Q: Which surface of the target does this antibody Fv cover? The target is a DUF1330 domain-containing protein from Burkholderiaceae.

Target sequence: MSAYVVAEVEVKDRAAYESYLPIAAEALKIYGGKFIARGGVAEALEGEPAKPRVVIIEFASAEQARRWHSSPEYAPGLKMRQAAADARLLLVDGL

Starting Fv: VH: QVQLVESGGGVVQPGGSLRLSCAASGFTFSDYSMHWVRQVPGKGLEWVAIIGKHGGAGYYADSVQGRFTISRDNSKKTLFLRMNSLRAEDTAVYYCAKTLSAGIGFDYWGQGTLVTVSS VL: DIQMTQSPSTLSASVGDRVTITCRASQGIDLFLAWYQQKPGKAPKLLIYKVSTLQSGVPSRFSGSGSGTEFTLTITSLQPEDFATYYCQQSLDSYTFGQGTKVEIK

Predicted starting complex, target first:
């Protein structure tokens, strides 16, 4: 069953965040993550708006998404993102 | 001096197998992801596969998925590409390449090794 | 995968000329763009990464610019050693190269 990581990101340090992006993208490819949405316009149809940057990543399974998030490949990027931005990451089961 | 040296190319029949090797020196091999890129003589570049700095499963171009296996031995500073079920369209010069530490751009390449798949 | 289209395919120029090569992505690729130079019988050499950052040892006559889907490599005063084939590469969803641009002596 596919699974999705939904990230809402507020970038605090643009230069540091840009240094993070290549590390994140490489780790995603290695663990089979595919961008479905990446920082395009996100409109609140109801309720409070998401953080300014919304990213949606598809994985073949929730287990694969967890492997990515806890991976040695992503670990340096995780620290960089947390220092450069405020973020909320949700893992969502697909059908 | 960073150096990457490929070996193991040659002539094989369709359906055959080869294993390419890439010997690395002049940098901390285990700090970098490694890639294979191929080029049909007289044509453009085609990315083949990546392996992360700690090894594990690779990520592959659709054209080789299920037939090629990328691997590495960090203690021997060596990258490998095992190619099975070879086809005529796999004929190319195969390069190994190192990423920058930031993960964009291949800053060093080997000289390449020629693989020819023909009857 | 995101496709990369270079133009022109071939370009004739003289030493000292300003040369511009364009690369177009089928969708936005953010900072995930690199440029390479390749001479016959040699491996490619990285020139520029993250759109505009010059690789160490690359002469300052090379520069990169662009955003979104349109990117440009510029050589401001072509030298004899710059006659080569140039490739762009995206690394956002895969590692796709452009078809190449051959820069030839006029």
């Amino acid at each position: 069953m596919s699974a999705y990581v939904v990230a809402e990101v507020e970038v605090k340090d643009r230069a540091a965040y840009e240094s993070y992006l290549p590390i994140a993208a490489e780790a995603l490819k290695i663990y089979g993550g595919k961008f479905i949405a990446r920082g395009g316009v996100a409109e609140a149809l109801e309720g409070e708006p998401a953080k300014p940057r919304v990213v949606i990543i598809e994985f073949a399974s929730a287990e694969q998404a967890r492997r990515w998030h806890s991976s040695p490949e992503y670990a340096p990027g995780l620290k960089m993102r947390q220092a450069a931005a405020d973020a909320r990451l949700l893992l969502v089961d697909g059908l | 001096q960073v150096q990457l040296v490929e070996s193991g190319g040659g002539v094989v029949q369709p359906g055959g197998s080869l294993r390419l090797s890439c010997a690395a020196s002049g940098f901390t091999f285990s700090d970098y992801s490694m890639h294979w890129v191929r080029q049909v003589p007289g044509k453009g570049l085609e990315w083949v596969a990546i392996i992360g700095k700690h090894g594990g499963a690779g990520y592959y171009a659709d054209s080789v998925q299920g037939r090629f296996t990328i691997s590495r031995d960090n203690s021997k500073k060596t990258l490998f590409l095992r190619m099975n079920s070879l086809r005529a369209e796999d004929t190319a010069v195969y390069y190994c390449a190192k990423t920058l530490s930031a993960g964009i751009g291949f800053d060093y390449w080997g000289q390449g090794t020629l693989v020819t798949v023909s009857s | 995968d995101i496709q990369m289209t270079q133009s022109p395919s071939t370009l004739s120029a003289s030493v000292g000329d300003r040369v511009t090569i364009t690369c177009r992505a089928s969708q936005g690729i953010d900072l995930f763009l690199a440029w390479y130079q390749q001479k016959p019988g040699k491996a490619p050499k990285l020139l520029i990464y993250k759109v505009s950052t010059l690789q160490s040892g690359v002469p300052s006559r090379f520069s990169g610019s662009g955003s979104g889907t349109e990117f440009t490599l510029t050589i401001t005063s072509l030298q004899p050693e710059d006659f080569a084939t140039y490739y762009c590469q995206q690394s956002l969803d895969s590692y796709t190269f452009g078809q190449g641009t051959k820069v030839e002596i006029k």

A: It covers a helical face from E18 to Y31, the adjoining strand around F35 and R38, and a loop around P72. Antibody residues are marked HC for heavy chain or LC for light chain, and numbering is sequential along each chain. Every structure here, and every gain, loss or lack of effect, is a computed estimate rather than a measurement.

Q: Does LC S91Q with LC D93E give better predicted affinity than the starting baseline?

A: No, much poorer predicted affinity. In the baseline, the backbone of LC S91 hydrogen-bonds to target K29, which LC D93 only grazes. Both changes lengthen side chains in CDR-L3 and may crowd that lysine, but the variant has no reliable pose to check this against.

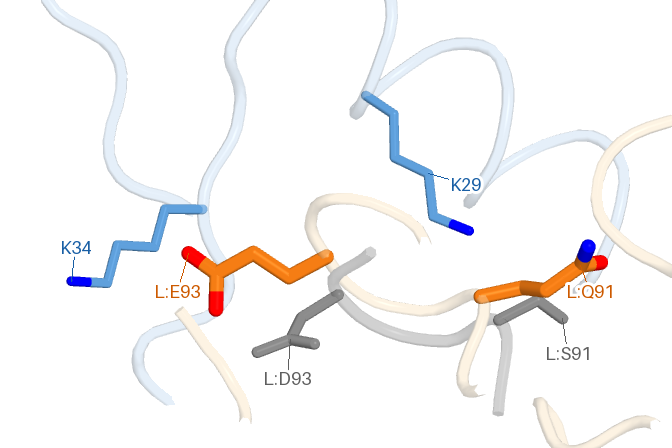
LC S91Q and D93E near target K29 and K34, with old side chains gray, new ones orange and target residues blue. Each close-up shows one of several predicted models, with close polar atoms joined by dashes; the description keeps to bonds found in a majority of the models.

Q: If HC I104L and LC L31D were made, would you expect a stronger or weaker binder?

A: Much weaker, by prediction. HC I104 rests against target P22, and LC L31 against target E18 and P22. Reshaping one nonpolar contact and putting a charge on the other could spoil the cover over the proline, though the variant cannot be placed with confidence.

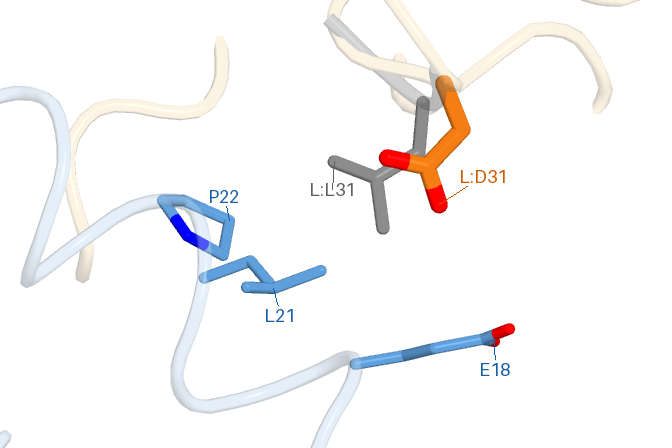
LC L31D, laid onto the baseline pose, near target E18, L21 and P22.

Q: Is predicted binding preserved in the LC D93Q, LC S94G variant?

A: Preserved and improved in the model, so this becomes the baseline. Where LC D93 only brushes target K29, Q93 lies against target F35 and hydrogen-bonds to its backbone. LC position 94 stays marginal to target K29. The gain comes although LC L31 loses its packing on target E18 and LC L92 its backbone bond to target K29. A neutral amide suits an exposed strand backbone, but the glycine may also help by loosening the loop.

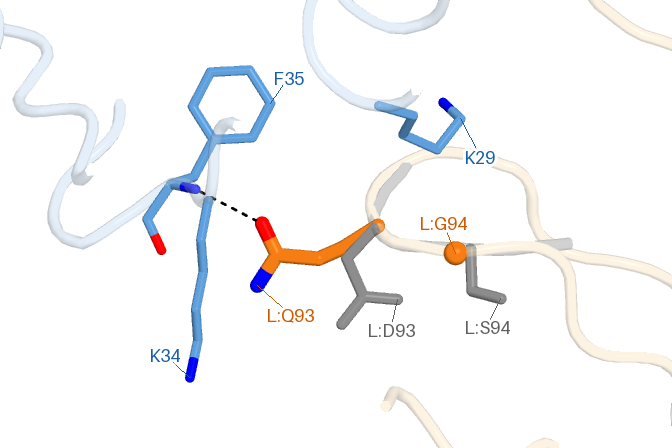
LC D93Q and S94G near target K29, K34 and F35.

Q: What are HC G52F and LC L92W likely to do to binding?

A: Likely diminish it, the prediction says. HC G52 lightly touches target I30 and E73, whereas F52 lies among target S19, Y20, I23, P76, G77 and M80. LC W92 keeps the leucine's contacts with target F35 and R38 and adds a backbone hydrogen bond to R38. However, the antibody sits differently, so these contacts may come at the cost of the original fit.

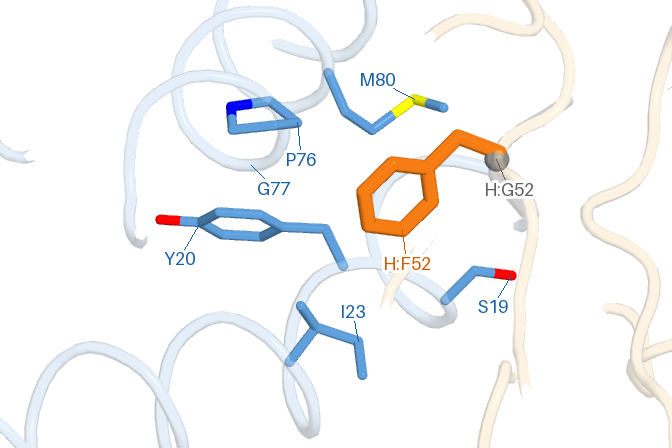
HC G52F, with the old binder laid onto the new pose, near target S19, Y20, I23, P76, G77 and M80.

Q: Consider LC G94L. Does it raise, lower or preserve predicted binding?

A: It lowers predicted binding sharply. Leucine, like glycine, scarcely reaches target K29. Elsewhere, HC I50 loses its packing on target E26, while HC Y59 gains target G32. The local contacts do not explain the drop; perhaps CDR-L3 needs a small residue here to keep its shape.

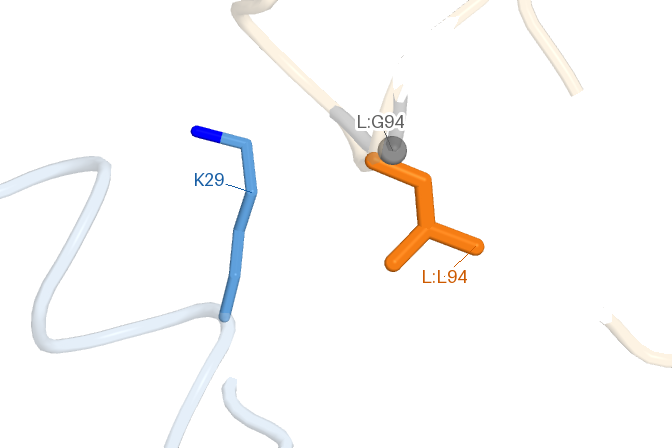
LC G94L near target K29.

Q: Do HC A57W and LC L92V give better predicted affinity than the baseline?

A: No, far poorer predicted affinity. HC A57 just grazes target I30, and LC L92 lies against target F35 and R38. Tryptophan may be too bulky and valine too short, but no dependable pose emerges and neither change is isolated.

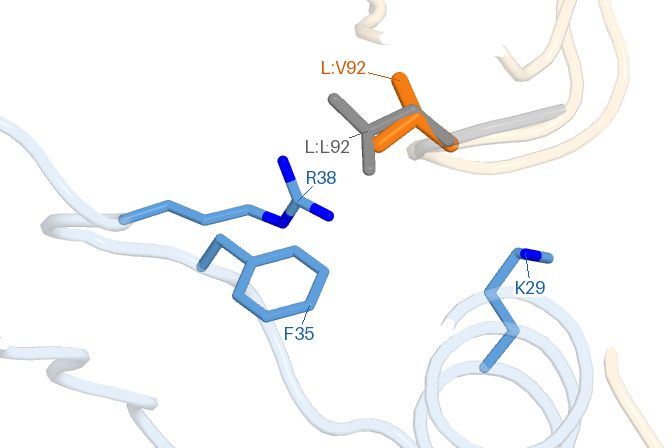
LC L92V, laid onto the baseline pose, near target K29, F35 and R38.

Q: With HC A102E and HC G103Y, would you expect a stronger or weaker binder?

A: A far weaker one is predicted. These small CDR-H3 residues skim the target helix, A102 at target P22 and I23, and G103 at target P22 and E26. The variant's placement is uncertain. Plausibly the tyrosine lacks room, or the glutamate is unwelcome near the acidic target residues E18 and E26.

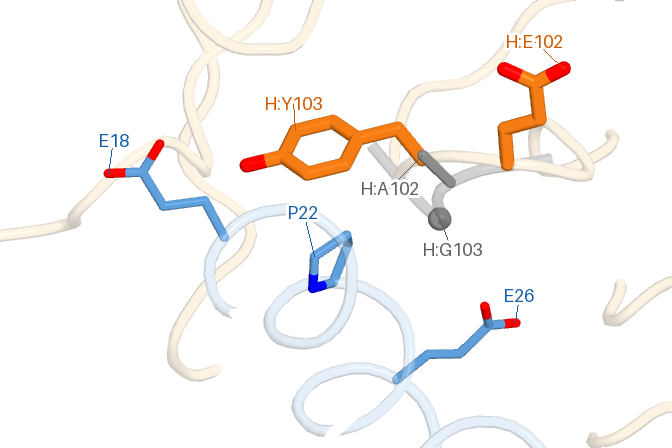
HC G103Y and A102E near target E18, P22 and E26.

Q: Is predicted binding preserved with HC G58S and HC L100A?

A: Preserved and improved, as computed, and both changes join the baseline. HC position 58 only brushes target I30 before and after, and HC position 100 has no consistent target contact in either form. The gains appear next door: HC A57 settles against target I30 and Y31, and HC T99 hydrogen-bonds to target E26. That suggests an indirect adjustment of the loops, which either change could cause.

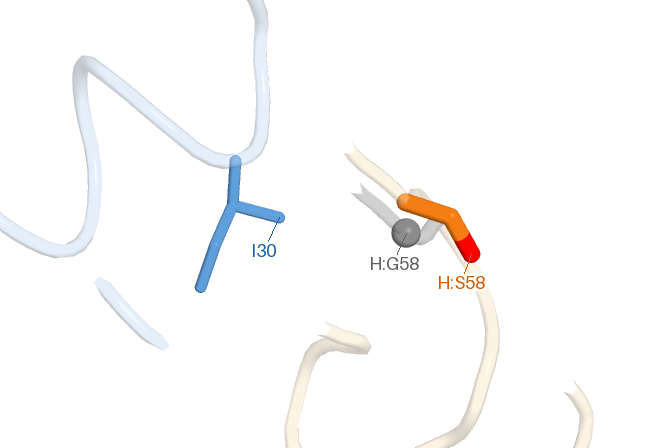
HC G58S near target I30.

Q: What's LC D30T likely to do to binding?

A: It is predicted to diminish it greatly. LC D30 lies against target R38 and forms a salt bridge with it, while the neutral threonine hardly touches the arginine. As this is a lone change, it points to the charge pair as an important anchor.

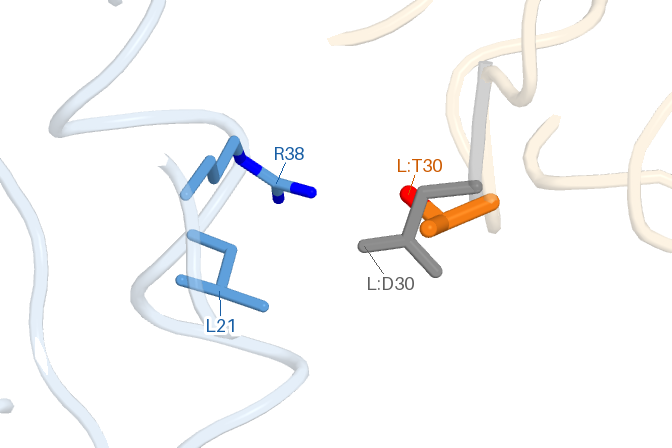
LC D30T near target L21 and R38.

Q: Consider HC A57M with HC I104R. Does the pair raise, lower or preserve predicted binding?

A: It lowers predicted binding a great deal. HC A57 fits against target I30 and Y31, and HC I104 against target P22. Methionine may overfill the first site, and arginine brings a charge to the nonpolar second one. Without a trustworthy pose, both remain inferences.

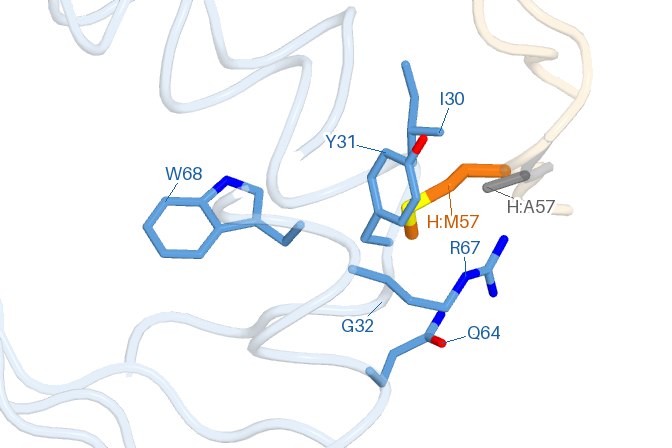
HC A57M, laid onto the baseline pose, near target I30, Y31, G32, Q64, R67 and W68.

Q: Does HC I50Y give better predicted affinity than the baseline?

A: No, much poorer predicted affinity. HC I50 packs against target E26 and I30; tyrosine keeps E26 and hydrogen-bonds to it, but gives up I30. HC S33 loses its own bond to target E26, and HC K53 loses its hold on target E73. New contacts from LC D30, L31 and Y95 to target R53, L21 and K29, respectively, do not compensate. The larger ring seems to displace its heavy-chain neighbours.

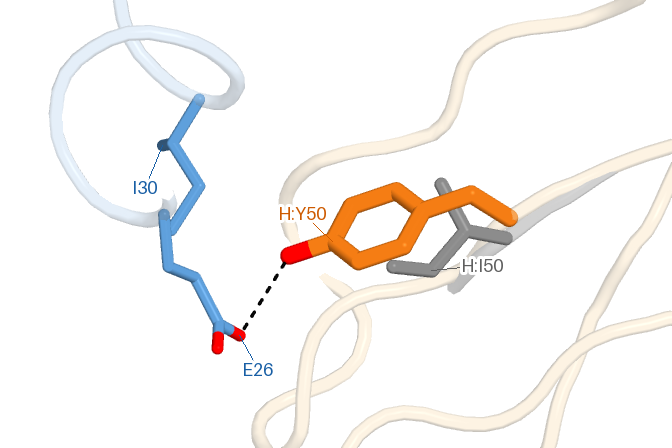
HC I50Y, with the old binder laid onto the new pose, near target E26 and I30.

Q: If HC H54S were made, would you expect a stronger or weaker binder?

A: Stronger, by prediction, and the change enters the baseline. HC H54 simply rests on target P72. Serine keeps that contact and adds hydrogen bonding to target E73 through both backbone and side chain. Its small size probably lets the hydroxyl and main chain approach this acidic loop together.

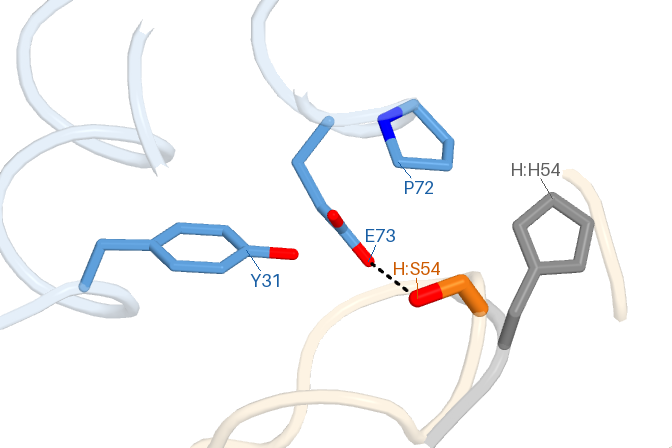
HC H54S near target Y31, P72 and E73.

Q: Is predicted binding preserved in the LC Q93H, LC Y95F variant?

A: No, it is greatly reduced in the model. LC Q93 bonds to the backbone of target F35, and LC Y95 lies against target K29. Histidine may not reproduce the amide's reach, and phenylalanine removes a hydroxyl near the lysine. No reliable pose shows which matters more.

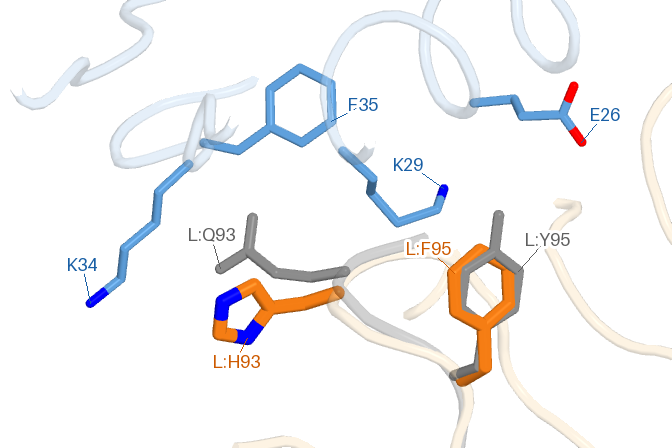
LC Q93H and Y95F, laid onto the baseline pose, near target E26, K29, K34 and F35.

Q: What are HC S54M and LC Y95L likely to do to binding?

A: Likely diminish it, by a large predicted margin. HC M54 still touches target P72 but lacks the serine's bonds to target E73, and LC L95 still meets target K29. HC K53 stops packing against target P72 and HC A57 against target I30, while LC Q93 picks up target K34. The missing hydrogen bonds are a plausible cause, though losing the aromatic ring may contribute.

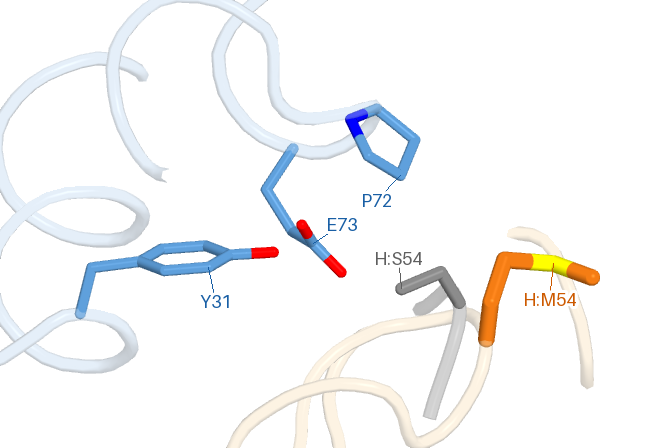
HC S54M near target Y31, P72 and E73.

Q: Consider HC K53G with HC G103F. Does the pair raise, lower or preserve predicted binding?

A: It lowers predicted binding steeply. HC K53 packs against and hydrogen-bonds to target P72 and E73, whereas glycine merely grazes E73. HC F103 turns a light touch on target P22 into packing, and LC Q93 gains target K34. But HC T99 loses its bond to target E26, and LC D30 and Q93 lose their packing on target R38 and F35, respectively. Both a lost grip on the loop and crowding at the helix could be responsible.

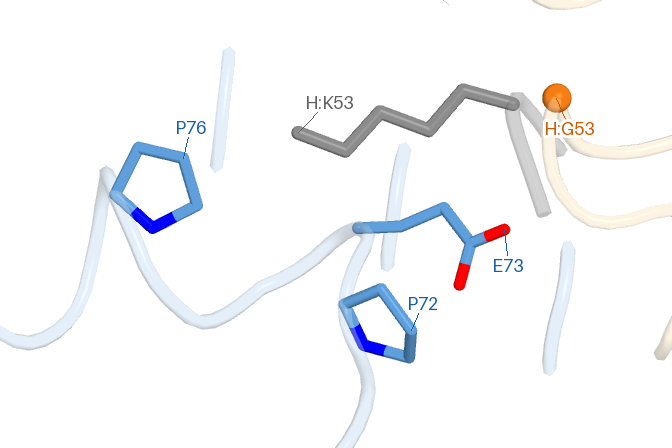
HC K53G near target P72, E73 and P76.

Q: Which design comes out best overall?

A: The one carrying LC D93Q and S94G with HC H54S, G58S and L100A. It is predicted to bind far better than the start, and its interface is modelled with confidence.

Its sequence: VH: QVQLVESGGGVVQPGGSLRLSCAASGFTFSDYSMHWVRQVPGKGLEWVAIIGKSGGASYYADSVQGRFTISRDNSKKTLFLRMNSLRAEDTAVYYCAKTASAGIGFDYWGQGTLVTVSS VL: DIQMTQSPSTLSASVGDRVTITCRASQGIDLFLAWYQQKPGKAPKLLIYKVSTLQSGVPSRFSGSGSGTEFTLTITSLQPEDFATYYCQQSLQGYTFGQGTKVEIK

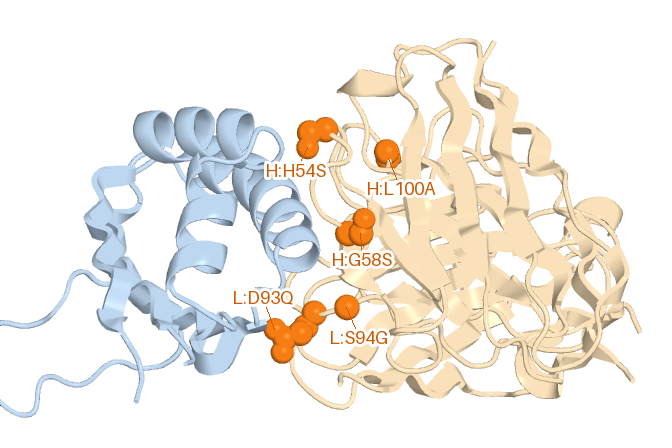
The whole final complex, with the target pale blue, the binder pale orange and side chains that differ from the start as orange spheres.

Q: What does this target want from a binder?

A: Along the helix, the predictions favor nonpolar cover: HC I104 and LC F32 around target P22, and HC I50, A57 and Y59 around target I30. The helix's charged residues take polar partners, with HC S33 and T99 bonding to target E26, and the LC S91 backbone bonding to target K29 while LC Y95 lies alongside.

At the strand, they favor an acid at LC 30 for target R38, leucine at LC 92, and glutamine at LC 93 for the backbone of target F35. At the target's P72 and E73 loop, they favor lysine at HC 53 and a small hydrogen-bonding side chain at HC 54.

They disfavor removing the salt bridge or adding bulk at HC 50 and LC 94. Larger residues at HC 52, 57, 102 and 103 also fare poorly, although those appear only in paired changes. A new contact tends to be a poor trade when it displaces the hydrogen bonds to target E26 and E73.